Interviewer: The target is the Lj965 prophage protein from Treponema: MVYNINMSGNLSKEEIEYLLNLEKNCKSSQKYIFPSLGGKIEIELSSTDKKEDFLLDVWRSHIDLTRTKFQNRARNTIPILRLDINSAPHKNPDGVQLGGTHFHIYREGYGDKFAYPLPDEFADCKSPGEFLEKFMDYCHIIKKPIIEEDLFV

The starting binder is: NAEEEYARRLARRVVRREPGISEAEALRLAREFMRTAGPMFEFDELVEEIVQYVALQRRRRQQ

Folding the sequences together gives this model.
């Protein structure tokens, strides 16, 4: 487990644009269960040309069923996109403050520390499943993982 | 190791926020939350999540 900080290096603007725009595919045909309280799943992806590896992280709060985080990591370590829902408010390095629902995009020199209001694509999302589907689209995940709901959630 | 030092830092902060929890239990929670959530959280955010969890569990025991 890699924790607290991005120790995997510094991506240039050109590298991050390349990684963000790659089409990504789920490596496995297994079925995943959307996490229950305090749960997390990590789903392995690869670019269509197989030259890059990614992870899709899905997490749910120990406390609140509506508090979720979805994250795409490049090269299995570098957070390039994260959607935080009903999480703690976020303060950007430039002092701008955002509410508990916000969207992180990797920025050269800052890693994943800058967040933004949700892109318009998310405007009609109401459930965690709808948010996750749009997040996968935003990541350019073409061959999507099969993610089913927990019977008790 | 660095992972263990991080867990101890978390646990100390949690105990400071919730004095009724033991250091041993705070450390157990720190390790658990790091395992499931760590890469998606900054340190202070993870402290807050654990503190909220501890407070919730205390309220449930009081009912």
């Amino acid at each position: 487990m890699v924790y607290n900080i991005n120790m995997s290096g510094n991506l240039s603007k050109e590298e991050i644009e390349y990684l963000l725009n790659l089409e990504k595919n789920c490596k496995s045909s297994q079925k995943y269960i959307f996490p229950s309280l305090g749960g997390k799943i990590e789903i392995e992806l690869s670019s269509t040309d197989k030259k890059e590896d990614f992870l899709l992280d899905v997490w749910r709060s120990h406390i609140d069923l509506t508090r979720t985080k979805f994250q795409n990591r490049a090269r299995n370590t570098i957070p390039i996109l994260r959607l935080d829902i009903n999480s703690a408010p976020h303060k950007n390095p430039d002092g701008v403050q955002l509410g508990g629902t916000h969207f992180h995009i990797y920025r050269e020199g800052y890693g994943d520390k800058f967040a933004y209001p949700l892109p318009d694509e998310f405007a009609d999302c109401k459930s965690p499943g709808e948010f996750l589907e749009k997040f996968m689209d935003y990541c350019h995940i073409i061959k999507k993982p099969i993610i089913e709901e927990d019977l008790f959630v | 190791n660095a992972e263990e030092e991080y867990a101890r830092r978390l646990a100390r902060r949690v105990v400071r926020r919730e004095p009724g929890i033991s250091e041993a239990e705070a450390l157990r929670l720190a390790r658990e939350f790091m395992r499931t959530a760590g890469p998606m959280f900054e340190f202070d955010e993870l402290v807050e999540e654990i503190v909220q969890y501890v407070a919730l569990q205390r309220r449930r025991r009081q009912q």

Designer: All structures and binding effects here are computed, not measured.

Interviewer: Suppose we swap the binder's tyrosine 6 to phenylalanine, glutamate 32 to lysine and glutamate 49 to aspartate. What happens to binding?

Designer: Predicted binding falls sharply, so the start remains the working design. Binder Glu49, on helix 3, lies against target Trp59 and Ile63, hydrogen-bonds to Ser61 and forms a salt bridge with Arg67. The other two positions make little contact. Shorter aspartate may not reach those partners, but no reliable pose emerges to confirm that.

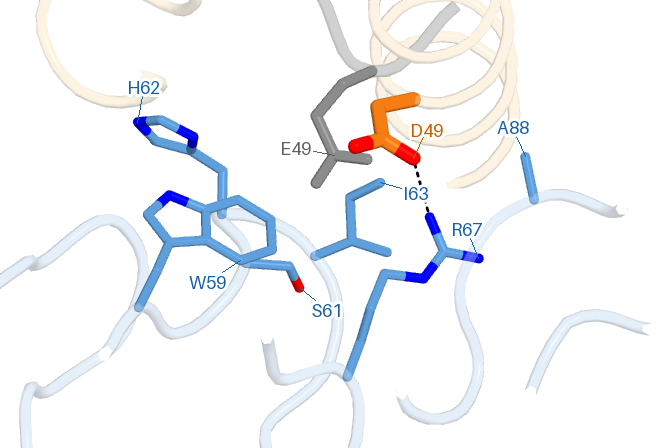
Glutamate 49 to aspartate, old side chain gray and new orange, with target residues including Trp59, Ser61 and Arg67 in blue. Throughout, dashed lines are the polar contacts of just the one model drawn; the text counts only contacts that most of the models share.

Interviewer: In what direction, if any, would tyrosine 6 to phenylalanine, glutamate 32 to lysine and phenylalanine 33 to lysine move binding?

Designer: Steeply downward, by prediction. Binder Phe33 rests on target His62, which lysine only grazes. The binder shifts, gaining contacts with target Tyr3, Lys40 and Pro79, while its Ala37 leaves target Trp59 and its Tyr53 leaves target Ile63. Losing the ring may unseat helix 2.

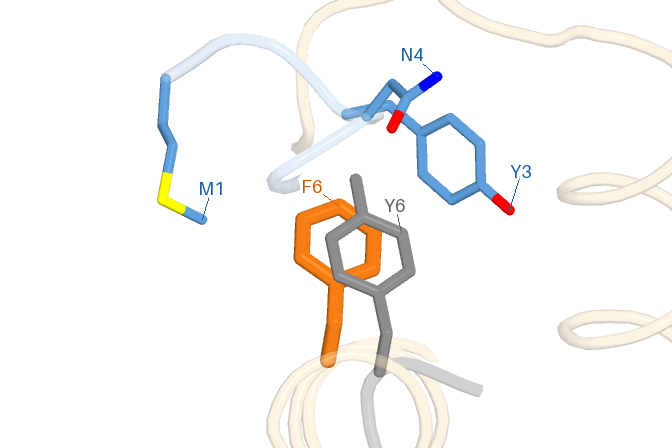
Tyrosine 6 to phenylalanine, near target Met1, Tyr3 and Asn4.

Interviewer: What consequence do alanine 2 to valine, phenylalanine 33 to tyrosine and glutamate 45 to arginine have?

Designer: Modelled binding becomes much weaker, with no dependable placement. Binder Glu45 pairs with target Lys69, so arginine could turn attraction into repulsion, though the other swaps may contribute.

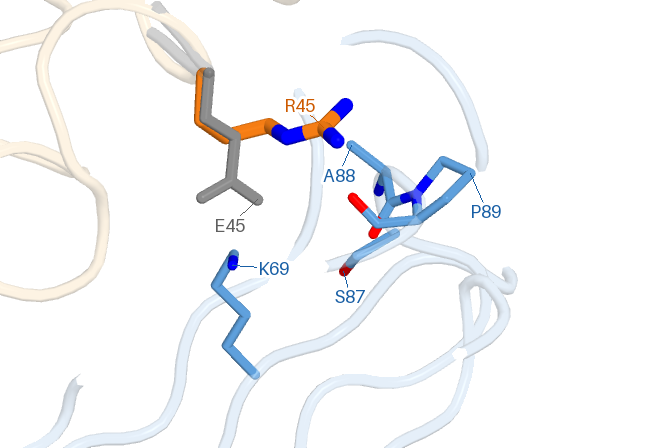
Glutamate 45 to arginine, overlaid on the earlier pose near target Lys69 and Ser87.

Interviewer: How do alanine 2 to proline, methionine 34 to valine and methionine 40 to leucine change affinity?

Designer: They raise predicted affinity, and all three enter the working design. Binder Leu40 keeps methionine's packing against target Trp59, Lys69 and Gln71 and its backbone hydrogen bond to Lys69, while trading target Asp57 and Arg82 for Lys40. Less flexible leucine may settle more readily here. Binder Pro2 and Val34 only brush the target, but could share the credit.

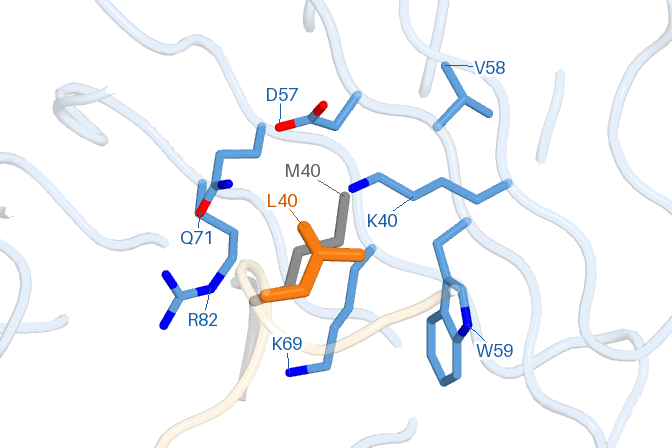
Methionine 40 to leucine, among target Lys40, Trp59, Lys69 and Gln71.

Interviewer: Say we introduce phenylalanine 33 to isoleucine, threonine 36 to serine and glutamate 45 to alanine. What happens?

Designer: Computed binding drops heavily, and the pose becomes uncertain. Binder Thr36 makes only glancing contacts, so the likelier costs are removing the ring beside target His62 and the charge facing target Lys69.

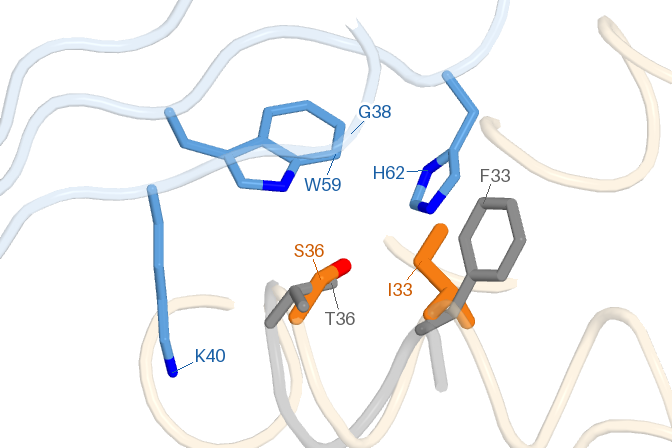
Threonine 36 to serine and phenylalanine 33 to isoleucine, near target Trp59 and His62.

Interviewer: Which way, if any, would glutamate 3 to asparagine, leucine 40 to alanine and leucine 56 to isoleucine move binding?

Designer: Far downward in the prediction. Binder Ala40 keeps the backbone bond but loses all of leucine's packing, suggesting that this site needs bulk. The binder moves, its Glu49 stops packing against target Trp59 and Ile63, and position 3 leaves target Ile5. Position 56 still meets Ile63.

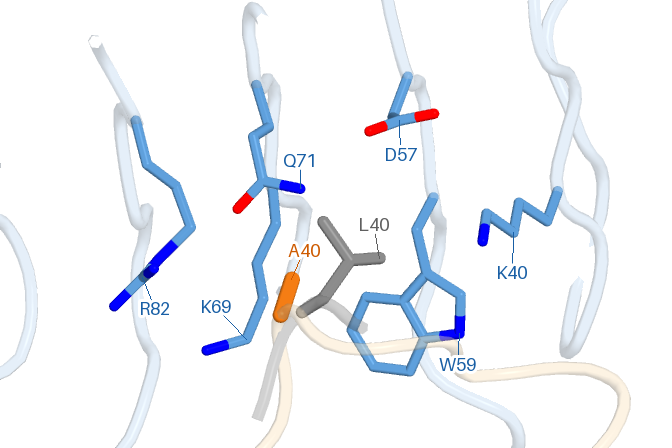
Leucine 40 to alanine, among target Trp59, Lys69 and Gln71.

Interviewer: What follows from proline 39 to isoleucine, leucine 40 to asparagine and glutamine 52 to methionine?

Designer: Much weaker predicted binding, without a trustworthy pose. Asparagine puts a polar group where leucine meets target Trp59, and methionine cannot reproduce glutamine's hydrogen bond to target Arg67. Either could matter, as could replacing the lightly touching proline.

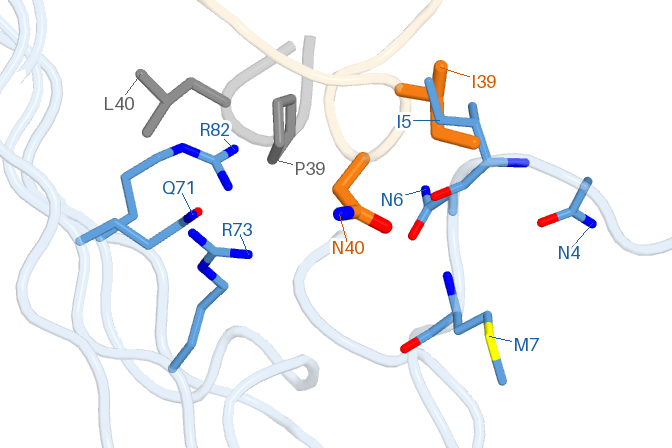
Leucine 40 to asparagine and proline 39 to isoleucine, overlaid on the earlier pose near target Gln71, Arg73 and Arg82.

Interviewer: How does glutamine 52 to glutamate change affinity?

Designer: Predicted affinity stays about level, so the working design keeps glutamine. The hydrogen bond to target Arg67 becomes a salt bridge, and packing against target Ile63 appears. The cost of stripping water from a charge may offset those gains.

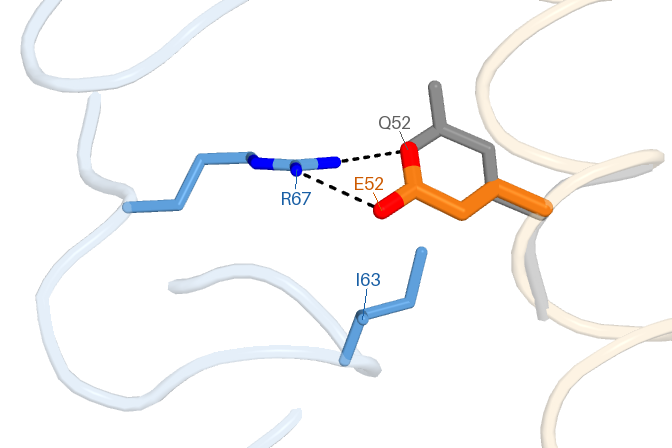
Glutamine 52 to glutamate, beside target Ile63 and Arg67.

Interviewer: Suppose we swap proline 39 to valine. What happens to binding?

Designer: It is predicted to increase, and valine joins the working design. Proline only skims the target, whereas valine packs against target Tyr3 and Arg73 and makes a backbone hydrogen bond to Gln71. Proline lacks an amide hydrogen and restricts the backbone, so replacing it plausibly lets this part of helix 2 engage the target's strand.

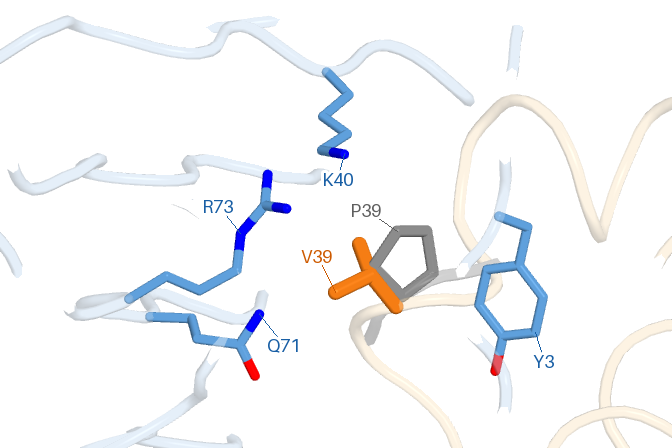
Proline 39 to valine, near target Tyr3, Gln71 and Arg73.

Interviewer: In what direction, if any, would arginine 17 to lysine, threonine 36 to isoleucine and glutamine 52 to glutamate move binding?

Designer: Upward, as modelled, and all three are carried forward. Binder Glu52 again pairs with target Arg67 and meets Ile63. Binder Ile36 lightly touches target Gly38, Lys40 and Trp59, where threonine grazes only Lys40. Binder Lys17 has no lasting contact, and Leu40 loses its packing against target Lys40. Since the glutamate alone makes little difference in the earlier design, the contacts don't settle which swap helps.

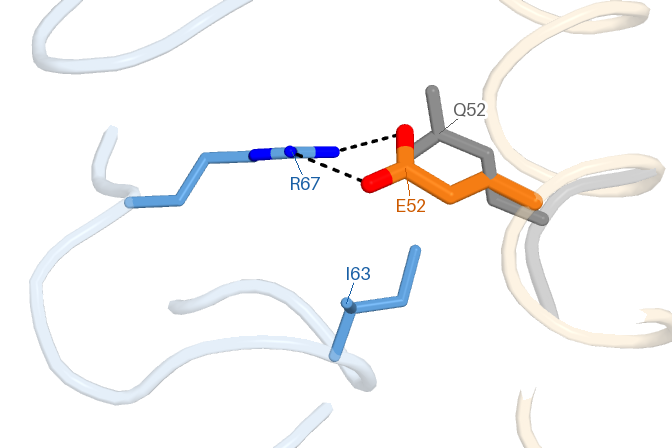
Glutamine 52 to glutamate, with target Ile63 and Arg67.

Interviewer: What consequence do tyrosine 6 to leucine, phenylalanine 33 to isoleucine and glutamate 45 to phenylalanine have?

Designer: Expected binding becomes far weaker, and the binder cannot be placed reliably. In the working design, its Tyr6 now rests on target Tyr3, and its Phe33 on target His62. Both rings go, along with the charge facing target Lys69, so several losses may add up.

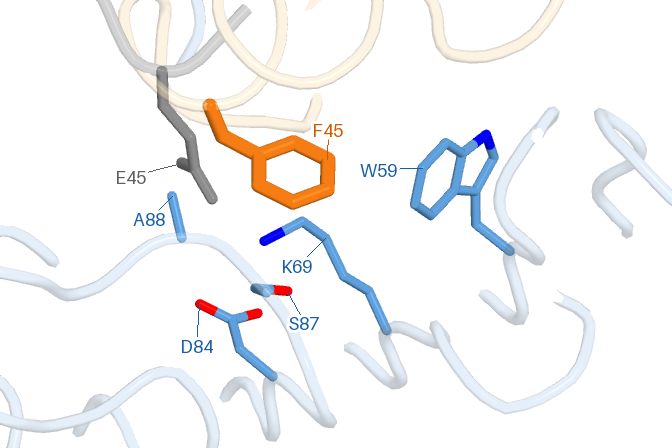
Glutamate 45 to phenylalanine, near target Trp59, Lys69 and Asp84.

Interviewer: How does valine 15 to isoleucine change affinity?

Designer: Computed affinity is roughly unchanged, and valine stays. Neither side chain at this helix 1 position makes sustained contact with the target, which probably explains why the extra carbon matters so little.

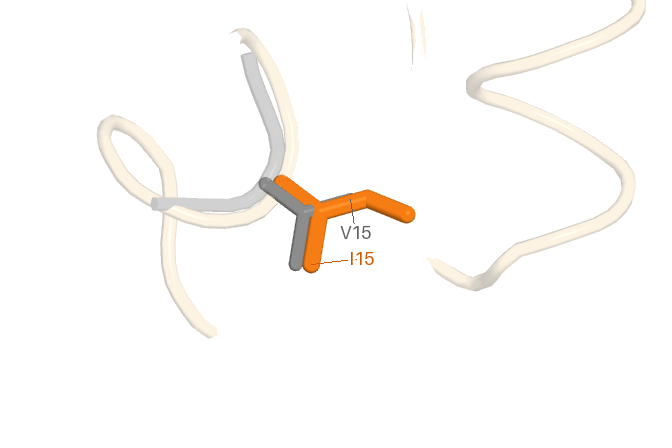
Valine 15 to isoleucine, with no target residue close enough to draw.

Interviewer: Take arginine 9 to leucine, phenylalanine 33 to threonine and phenylalanine 41 to glutamine. What happens?

Designer: Predicted binding decreases greatly. Binder position 33 loses target His62, while position 9 remains out of contact. In the binder's loop, Gln41 still meets target Trp59 and Lys69, but neighbouring Leu40 loses its backbone bond, and binder Glu49 moves from target Ile63 toward Ser61 and His62. The two rings may help hold this arrangement together.

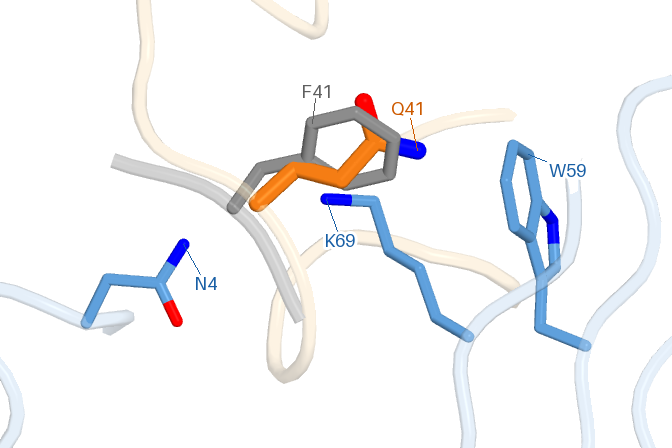
Phenylalanine 41 to glutamine, beside target Asn4, Trp59 and Lys69.

Interviewer: Which way, if any, would arginine 9 to serine, glycine 38 to isoleucine and glutamate 49 to tryptophan move binding?

Designer: Sharply downward, by prediction. Binder Trp49 contacts target Trp59 and hydrogen-bonds to His62, but gives up glutamate's links to Ser61, Ile63 and Arg67. The pose changes, and binder Phe33, Ala37 and Tyr53 each lose packing. A bulky ring probably fits this polar network poorly, though positions 9 and 38, without steady target contacts, could act through the fold.

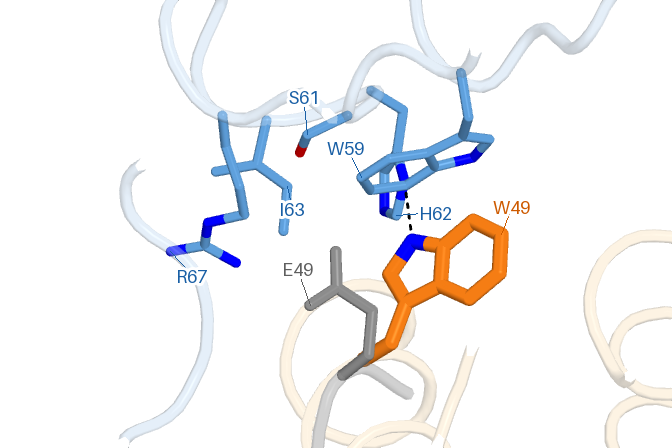
Glutamate 49 to tryptophan, among target Trp59, Ser61, His62 and Arg67.

Interviewer: What consequence does leucine 40 to asparagine have by itself?

Designer: Modelled binding becomes much weaker, with no credible pose. Leucine lies against target Trp59, Lys69 and Gln71. Asparagine is similar in size but polar, so the inference is that this patch needs a hydrophobic partner.

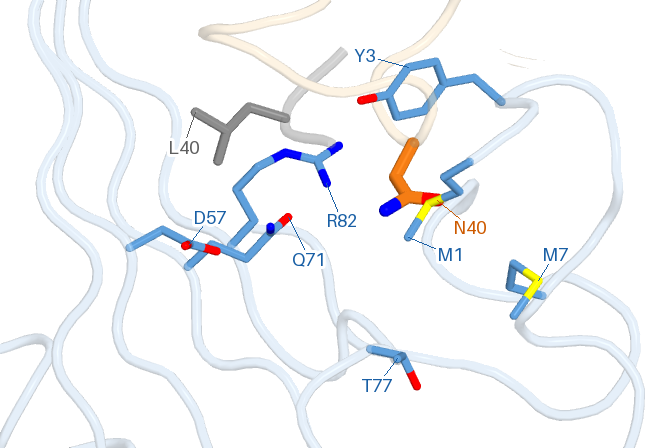
Leucine 40 to asparagine, overlaid on the earlier pose near target Asp57, Gln71 and Arg82.

Interviewer: How does glutamate 45 to phenylalanine alone change affinity?

Designer: It greatly lowers predicted affinity and leaves the placement unresolved. Phenylalanine cannot form the salt bridge to target Lys69. That pairing apparently outweighs any repulsion from nearby target Asp84, which also fits the designs carrying arginine or alanine here.

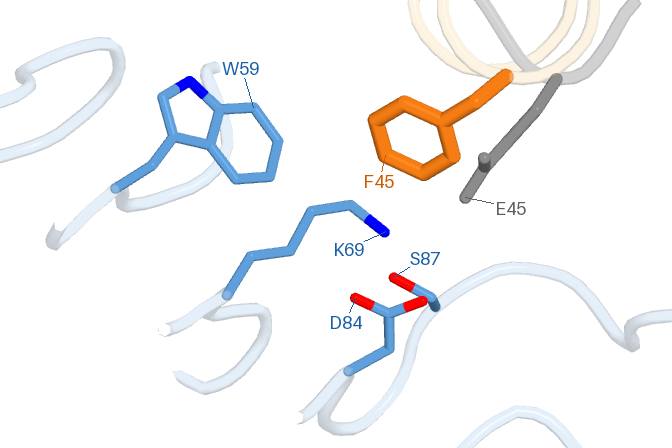
Glutamate 45 to phenylalanine, beside target Lys69, Asp84 and Ser87.

Interviewer: Which design comes out best overall?

Designer: The working design, carrying Pro2, Lys17, Val34, Ile36, Val39, Leu40 and Glu52. It has a confidently modelled interface and is predicted to bind far better than the start: NPEEEYARRLARRVVRKEPGISEAEALRLAREFVRIAGVLFEFDELVEEIVEYVALQRRRRQQ

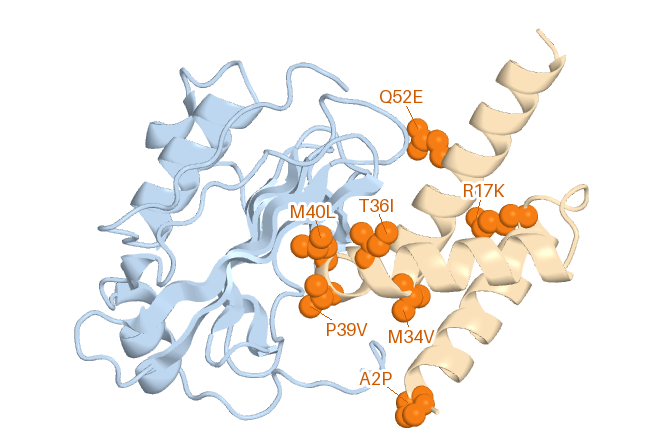
The final complex, target pale blue and binder pale orange, with side chains that differ from the start as orange spheres.

Interviewer: What does this target want from a binder?

Designer: The predictions favor hydrophobic cover around target Trp59 from binder Ala37, Leu40 and Phe41, with Val39 against target Arg73. Backbone hydrogen bonds from binder positions 39 and 40 reach target Gln71 and Lys69.

They also favor glutamates on helix 3: Glu45 facing target Lys69, and Glu49 facing target Ser61 and Arg67. Binder position 52 accepts glutamine or glutamate. Around these, binder Phe33, Tyr53 and Leu56 cover the target's His62 and Ile63 loop, and binder Tyr6 meets target Tyr3.

The clearest things to avoid are polar asparagine at binder position 40 and trading Glu45 for an uncharged ring. Shrinking Leu40 or replacing Phe33, Phe41 or Glu49 also looks unfavorable, though that evidence comes only from combined swaps.